User: The target is a family 113 glycoside hydrolase from Streptomyces.

Target sequence: MDVIGIDAYWPLSEAPTRDTARLRRAWQPIRQELAAFARAQDRRVLFTEAGYVSQRGATTAPYSWTVSREPAPDEQAAAYRALLDSFTGRDWWAGVCWWMWDDWPDSGETPARLAYTPHGKPAEAVLREKWGAAQGTR

Starting nanobody, numbered sequentially rather than by an antibody scheme: QVQLQESGGGLVQPGGSLRLSCAASGSIYSLNDMGWYRQAPGKQREPVAISFFPGLSKYAEPVKGRFTISRDNAQNKVYLQMNSLKPEDTAVYYCWLREVVGGRESWGQGTQVTVSS

This is the structural model for those sequences.
């Protein structure tokens, strides 16, 4: 079964939020439509890009690297968790390629503490938790 | 290749209303973000209103409460109802579509909106 690649930068809220349950609820209609699409195409879906800056408002405009310039690593972590909670384990979902700039912490106008990189932030622990759980099941 | 055709622009007095329409044609997937950008003389093109798949809409601050975006997914059309128009809304308005699969963007040719006494 071939995969269809999608850049998954849809807004999840109209206001900044770190409420993971609310973010999971926002994913429900998106997930329902993607599941129907995958079934109609007889293919799996891969998120070829997804990511959230560690700035207040990242969940309102995930495609933007300069949302507010106010640090919000907990909002970033909640967004990572909500995505993984919503899609992990569904047989039509092939995974996600996170947009990471570990080698670019201060190479642009966005310092690392405000960038997409989860390194050294609560979102890194979310990724390790989800990866560690998969490793433990063999 | 998606082609976008705008209509509904024109000259209107301050406080008036216009409704922009955009029809998408060509081979496209059923999953699209659609919306409107505008460009005033000497300024960069900026987003006005975007209807993100599957239905959450986002508006630029200057137009919130005055403009309403809507779409007809069966006909691949998007509309912008513009109420309480101000001279600052004068611009060329561009229809925009982003294909969810592959991320390809498509732009209309633009329609002029002029708000003047």
């Amino acid at each position: 079964m071939d995969v269809i690649g999608i850049d998954a930068y849809w807004p999840l809220s109209e206001a900044p939020t770190r409420d993971t349950a609310r973010l999971r609820r926002a994913w429900q209609p998106i997930r329902q439509e993607l599941a129907a699409f995958a079934r109609a195409q007889d293919r799996r879906v891969l998120f070829t890009e997804a990511g959230y800056v560690s700035q207040r408002g990242a969940t309102t405009a995930p495609y933007s690297w300069t949302v507010s310039r106010e640090p919000a690593p907990d909002e970033q972590a909640a967004a990572y968790r909500a995505l993984l909670d919503s899609f992990t384990g569904r047989d039509w979902w092939a995974g996600v390629c996170w947009w990471m700039w570990d080698d670019w912490p201060d190479s642009g106008e966005t310092p690392a503490r405000l960038a997409y990189t989860p390194h050294g932030k609560p979102a890194e622990a979310v990724l390790r938790e989800k990866w560690g759980a998969a490793q433990g099941t063999r | 290749q998606v082609q976008l055709q705008e209509s509904g622009g024109g000259l209107v007095q301050p406080g008036g209303s216009l409704r922009l329409s955009c029809a998408a044609s060509g081979s496209i997937y059923s999953l699209n973000d659609m919306g409107w950008y505008r460009q005033a003389p000497g300024k960069q093109r900026e987003p006005v209103a975007i209807s993100f798949f599957p239905g959450l809409s986002k508006y630029a601050e200057p137009v919130k409460g005055r403009f309403t975006i809507s779409r007809d997914n069966a006909q691949n059309k998007v509309y912008l109802q513009m109420n309480s128009l101000k001279p600052e809304d004068t611009a060329v308005y561009y229809c925009w579509l982003r294909e969810v699969v592959g991320g390809r963007e498509s732009w209309g040719q633009g329609t002029q909106v002029t708000v003047s006494s």

Advisor: Every structure and outcome here reflects a prediction model's reading of the interface, not a laboratory measurement.

User: What does F53W do in the binder's CDR2?

Advisor: F53 rests against target W10, I30, E33 and L34. The substitution is predicted to diminish binding greatly. The model cannot place the variant reliably, perhaps because tryptophan is too bulky for this spot.

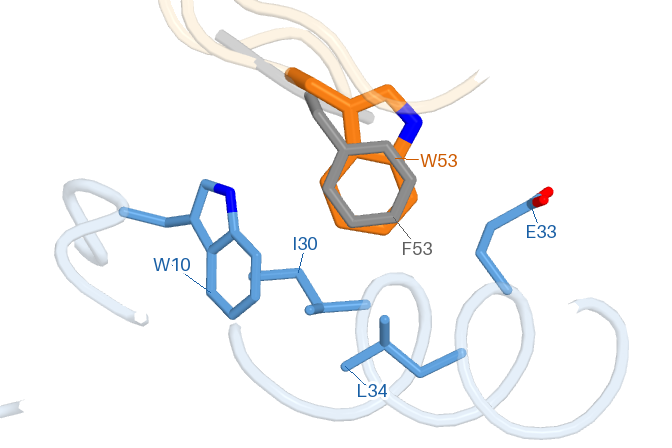
F53W is shown with the old side chain gray, the new one orange, and target W10, I30, E33 and L34 blue. Each close-up shows one of several predicted models, with close polar atoms joined by dashes; the description keeps to bonds found in a majority of the models.

User: What about L31I in CDR1?

Advisor: L31 touches target F37. Predicted binding is improved, and this becomes the parent sequence. I31 keeps that contact, while binder F52 gains one with target W10. Branching nearer the backbone may fit the target helix better while staying hydrophobic.

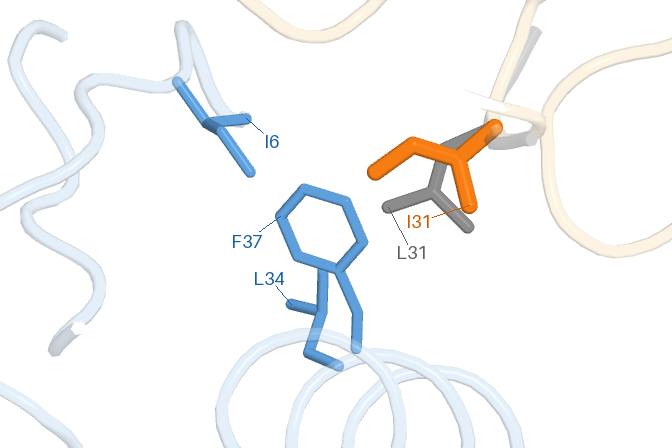
L31I is shown beside target I6, L34 and F37.

User: And Y29F with F52D?

Advisor: Y29 meets target F37 and Q41, and F52 meets W10, P11 and Y63. This variant is far less likely to bind, by the model. No dependable pose emerges. Burying a charge against nonpolar rings could be costly, though neither substitution is tested alone.

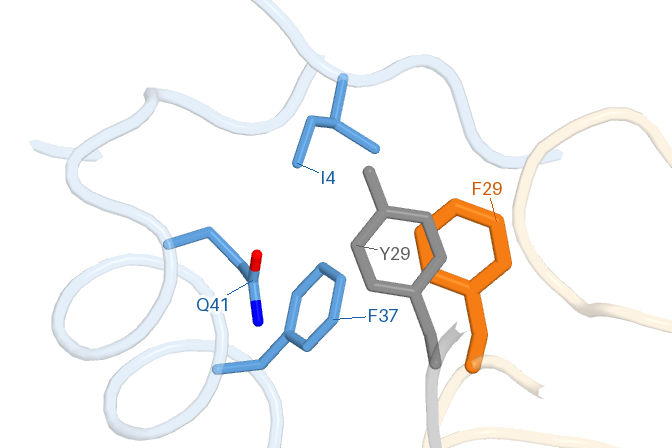
Y29F is overlaid on the parent's pose near target I4, F37 and Q41.

User: How does V101W in CDR3 fare?

Advisor: V101 sits against target I4, I6 and F37. Predicted binding is sharply reduced. The binder has no settled position, suggesting that this parent cannot readily accommodate the large ring.

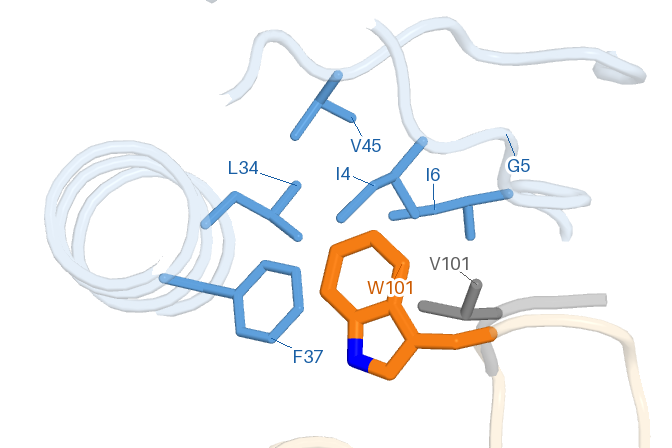
V101W appears among target I4, I6, L34 and F37.

User: Suppose I31T is paired with F52Y?

Advisor: I31 contacts target F37, while F52 lies against W10, P11 and Y63. The pair is predicted to diminish binding severely, leaving no trustworthy pose. Each adds a hydroxyl to a largely nonpolar contact, so either could be responsible.

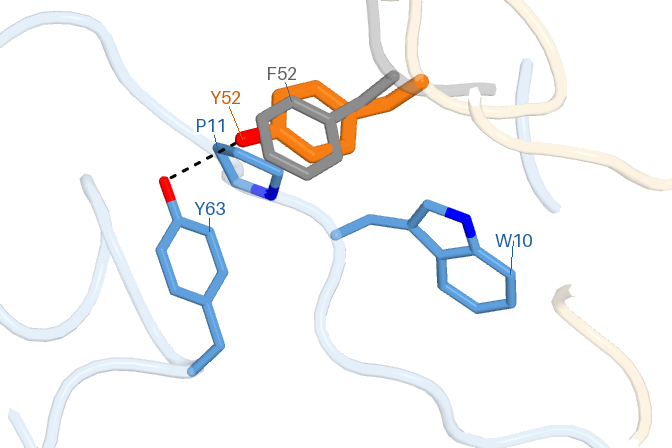
F52Y is drawn with target W10, P11 and Y63.

User: What if F53L, P54G and V101W come together?

Advisor: In the parent, F53 touches target W10, E33 and L34; P54 touches P29, I30 and E33; and V101 touches I4, I6 and F37. The combination is predicted to boost binding, and all three enter the parent sequence.

L53 keeps the phenylalanine's partners, the G54 backbone hydrogen-bonds to target E33, and W101 spans target I4, F37, Q41 and R43. Binder L56 also reaches target L12. Since V101W alone is unfavorable, context matters: a smaller, more flexible CDR2 may let the tryptophan settle.

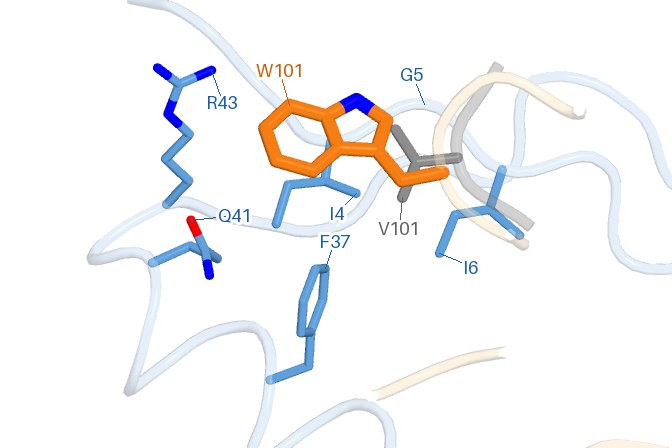
V101W is shown with target I4, F37, Q41 and R43.

User: What happens with Y29W and I31N?

Advisor: Both original residues contact target F37, and I31 also meets E33. Predicted binding is greatly reduced. W29 stays on F37, whereas N31 leaves it and hydrogen-bonds to target E33. Binder G54 loses its bond to E33, and K58 its contact with target P11. The new polar bond may be a poor trade for hydrophobic packing, though W29 could contribute.

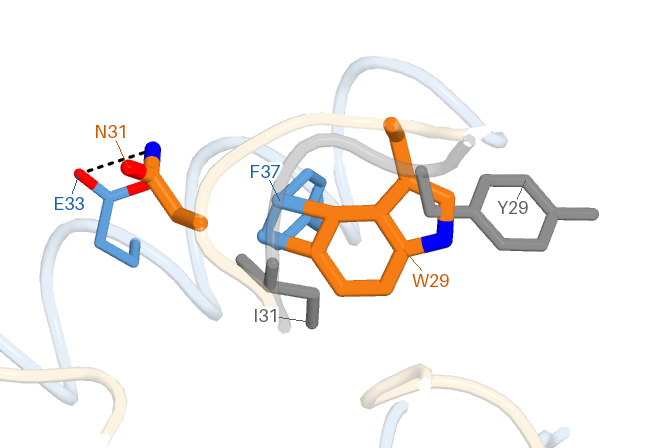
I31N and Y29W appear near target E33 and F37, with the parent overlaid on the new pose.

User: And I31V with R98L?

Advisor: I31 lies against target E33 and F37, while R98 has no consistent target partner. By the model, this variant is less likely to bind. V31 keeps the same partners and L98 gains none, so the contacts do not explain the decline.

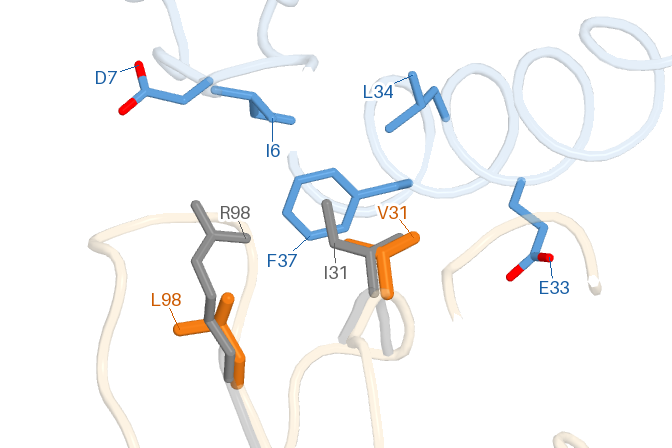
I31V and R98L are shown with target I6, D7, E33, L34 and F37.

User: How about Y29N, F52A and W101H?

Advisor: Y29 touches target F37, F52 touches W10 and P11, and W101 covers I4, F37, Q41 and R43. These substitutions are predicted to diminish binding drastically. No reliable placement remains, plausibly because shrinking three aromatic residues removes too much packing surface.

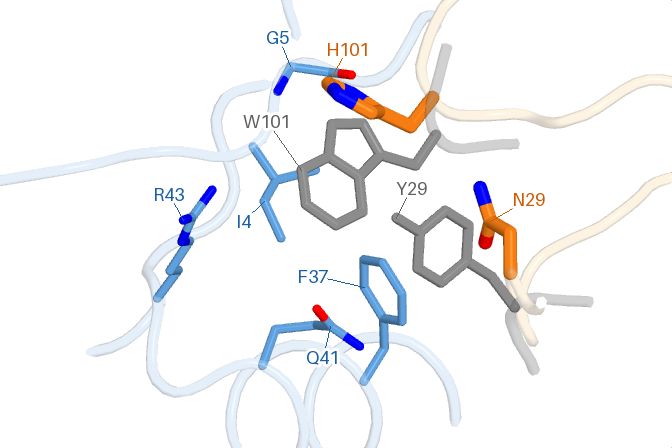
W101H and Y29N appear beside target I4, F37, Q41 and R43.

User: What does F52M do alone?

Advisor: F52 presses against target W10 and P11. Predicted binding is strongly reduced, and the model finds no convincing pose. Methionine is also hydrophobic, so the flat, rigid ring probably matters here.

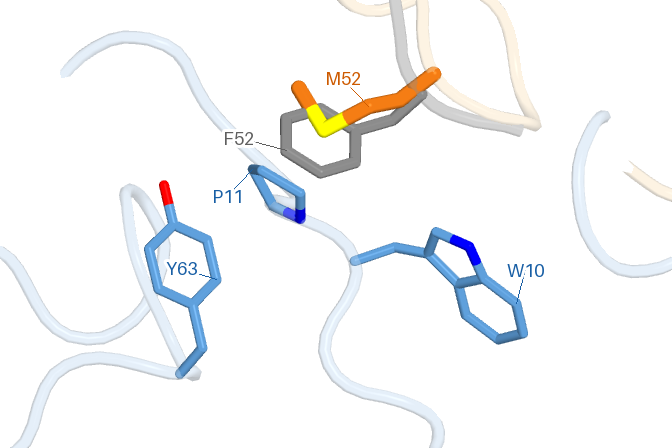
F52M is shown against target W10, P11 and Y63.

User: What about S30I, F52L and L53V?

Advisor: S30 only grazes target F37, F52 contacts W10 and P11, and L53 contacts W10, E33 and L34. The model rates this variant much less likely to bind and cannot position it reliably. Loss of the F52 ring would fit the F52M result, but the other substitutions may add to it.

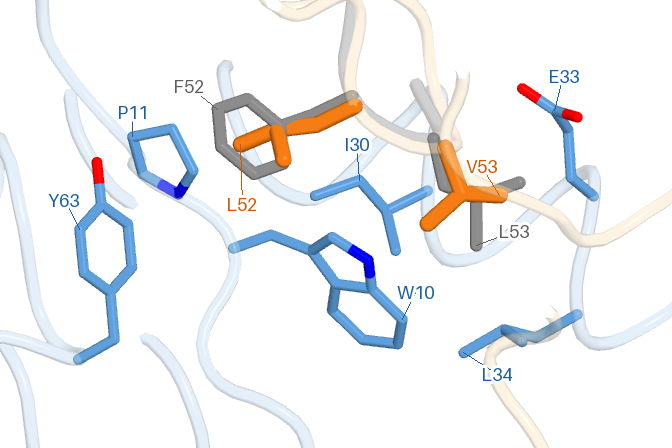
L53V and F52L are overlaid on the parent's pose near target W10, P11, E33 and L34.

User: And S30F by itself?

Advisor: S30 just brushes target F37. Predicted binding is reduced. F30 finds no steady partner, and binder Y29, K58 and W101 lose contact with target F37, P11 and Q41, respectively. The added bulk may nudge the binder out of position.

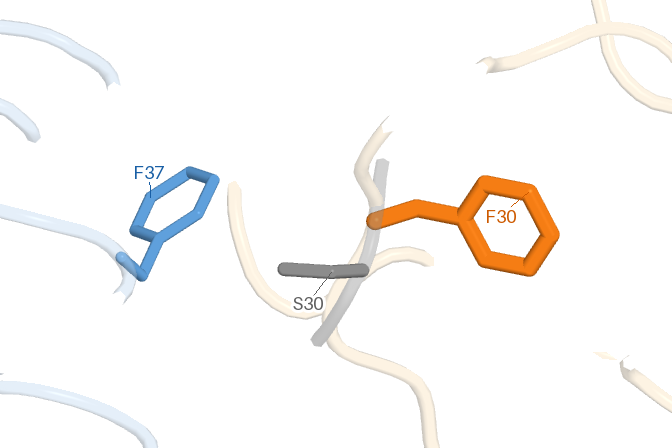
S30F is drawn near target F37.

User: How do L56M and E99Q fare?

Advisor: L56 lies along target P11, L12 and S13, while E99 makes no lasting target contact. The pair is predicted to boost binding, and both join the parent sequence. M56 keeps the same partners and Q99 gains none, so the contacts leave the gain unexplained. Methionine's flexibility or the removal of a negative charge might help.

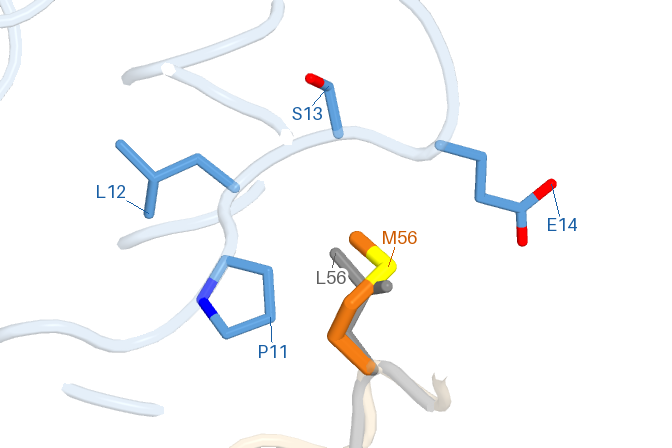
L56M appears alongside target P11, L12, S13 and E14.

User: What follows from L53Y with V100N?

Advisor: L53 meets target W10, E33 and L34, and V100 meets I6 and W10. Predicted binding is reduced by a wide margin, with no dependable pose. Tyrosine may crowd the helix, or asparagine may bury an unsatisfied amide.

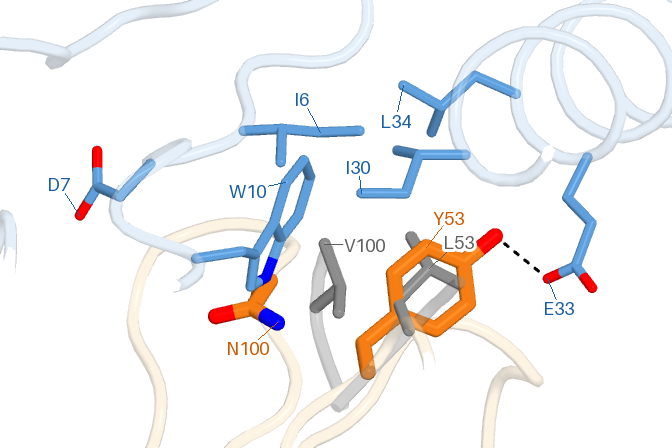
L53Y and V100N are shown with target I6, W10, E33 and L34.

User: Suppose M56I, V100L and W101V are combined?

Advisor: M56 touches target P11, L12 and S13; V100 touches I6 and W10; and W101 touches I4, F37, Q41 and R43. This variant is less likely to bind, by the model.

I56 keeps its partners, but L100 loses target I6 and V101 loses target Q41 and R43. Elsewhere, binder Y29 gains target Q41, F52 gains Y63, and I31 trades E33 for I6. These shifts may not offset the lost CDR3 packing, though no single cause is isolated.

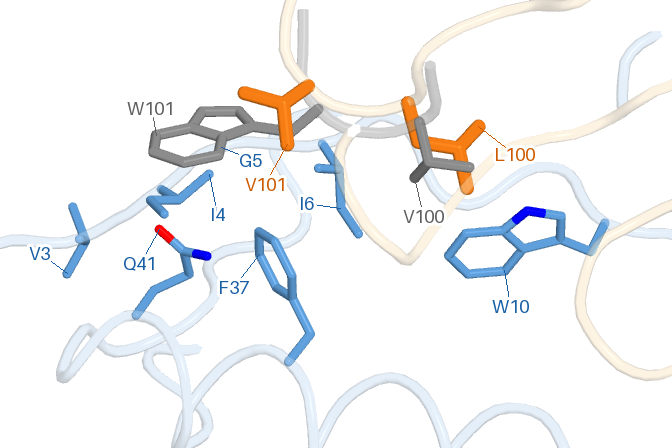
W101V and V100L appear among target I4, I6, W10, F37 and Q41.

User: What about M56P and G102T?

Advisor: M56 rests on target P11, L12 and S13, while G102 scarcely reaches G5. Together they are predicted to diminish binding greatly, and the placement becomes uncertain. Both restrict the backbone, which could distort either binder loop.

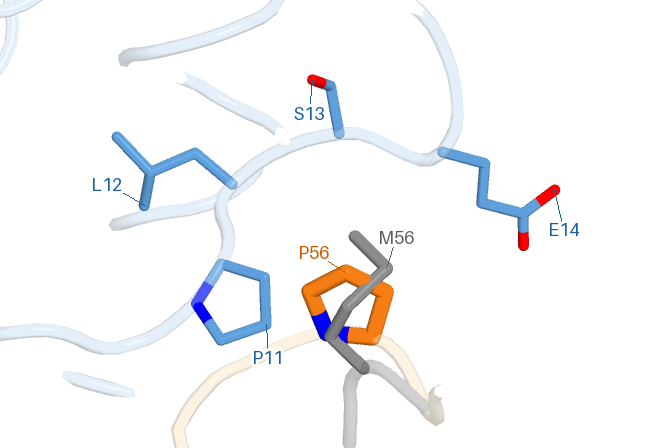
M56P is overlaid on the parent's pose beside target P11, L12, S13 and E14.

User: And L53T with G54Y?

Advisor: L53 contacts target W10, E33 and L34, and in this parent G54 only skims P29 and I30. The variant is far less likely to bind, according to the model, which finds no clear pose. Threonine offers less nonpolar surface, and tyrosine may not fit beside the helix.

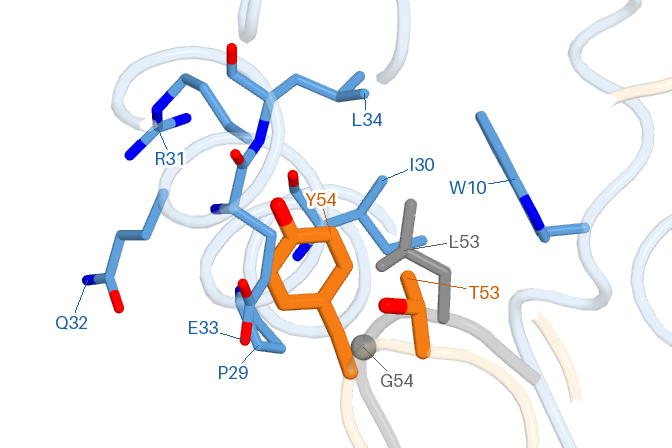
G54Y and L53T are overlaid on the parent's pose near target W10, P29, I30, E33 and L34.

User: Which design comes out best, and what does this target want?

Advisor: The best carries L31I, F53L, P54G, L56M, E99Q and V101W. Its predicted binding is greatly improved over the start, with a confidently modelled interface.

Final sequence: QVQLQESGGGLVQPGGSLRLSCAASGSIYSINDMGWYRQAPGKQREPVAISFLGGMSKYAEPVKGRFTISRDNAQNKVYLQMNSLKPEDTAVYYCWLRQVWGGRESWGQGTQVTVSS

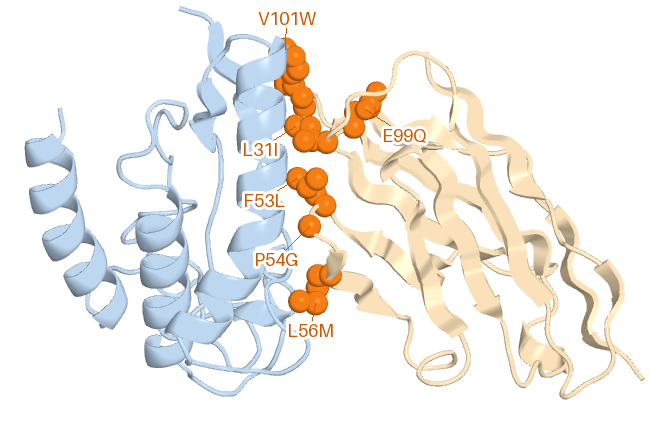
The final complex shows the target in pale blue and the binder in pale orange, with side chains that differ from the start as orange spheres.

The predictions favor closely fitted hydrophobic packing around target W10 and F37. At W10, they favor phenylalanine at binder position 52, supported by the medium-sized L53 and compact V100. At F37, they favor aromatic Y29, branched I31 and W101, whose ring also reaches target I4, Q41 and R43 but is favorable only alongside L53 and G54 in these variants. Flexible M56 lines the target loop from P11 to S13. Binder D33 hydrogen-bonds to target W10, and K58 to the backbone of target T60, though neither is varied.

The predictions disfavor replacing F52, placing tryptophan at 53 or adding phenylalanine at 30. Variants with polar residues at 31, 53 or 100, tyrosine at 54 or proline at 56 also fare poorly, but those warnings are less certain because each comes with another substitution.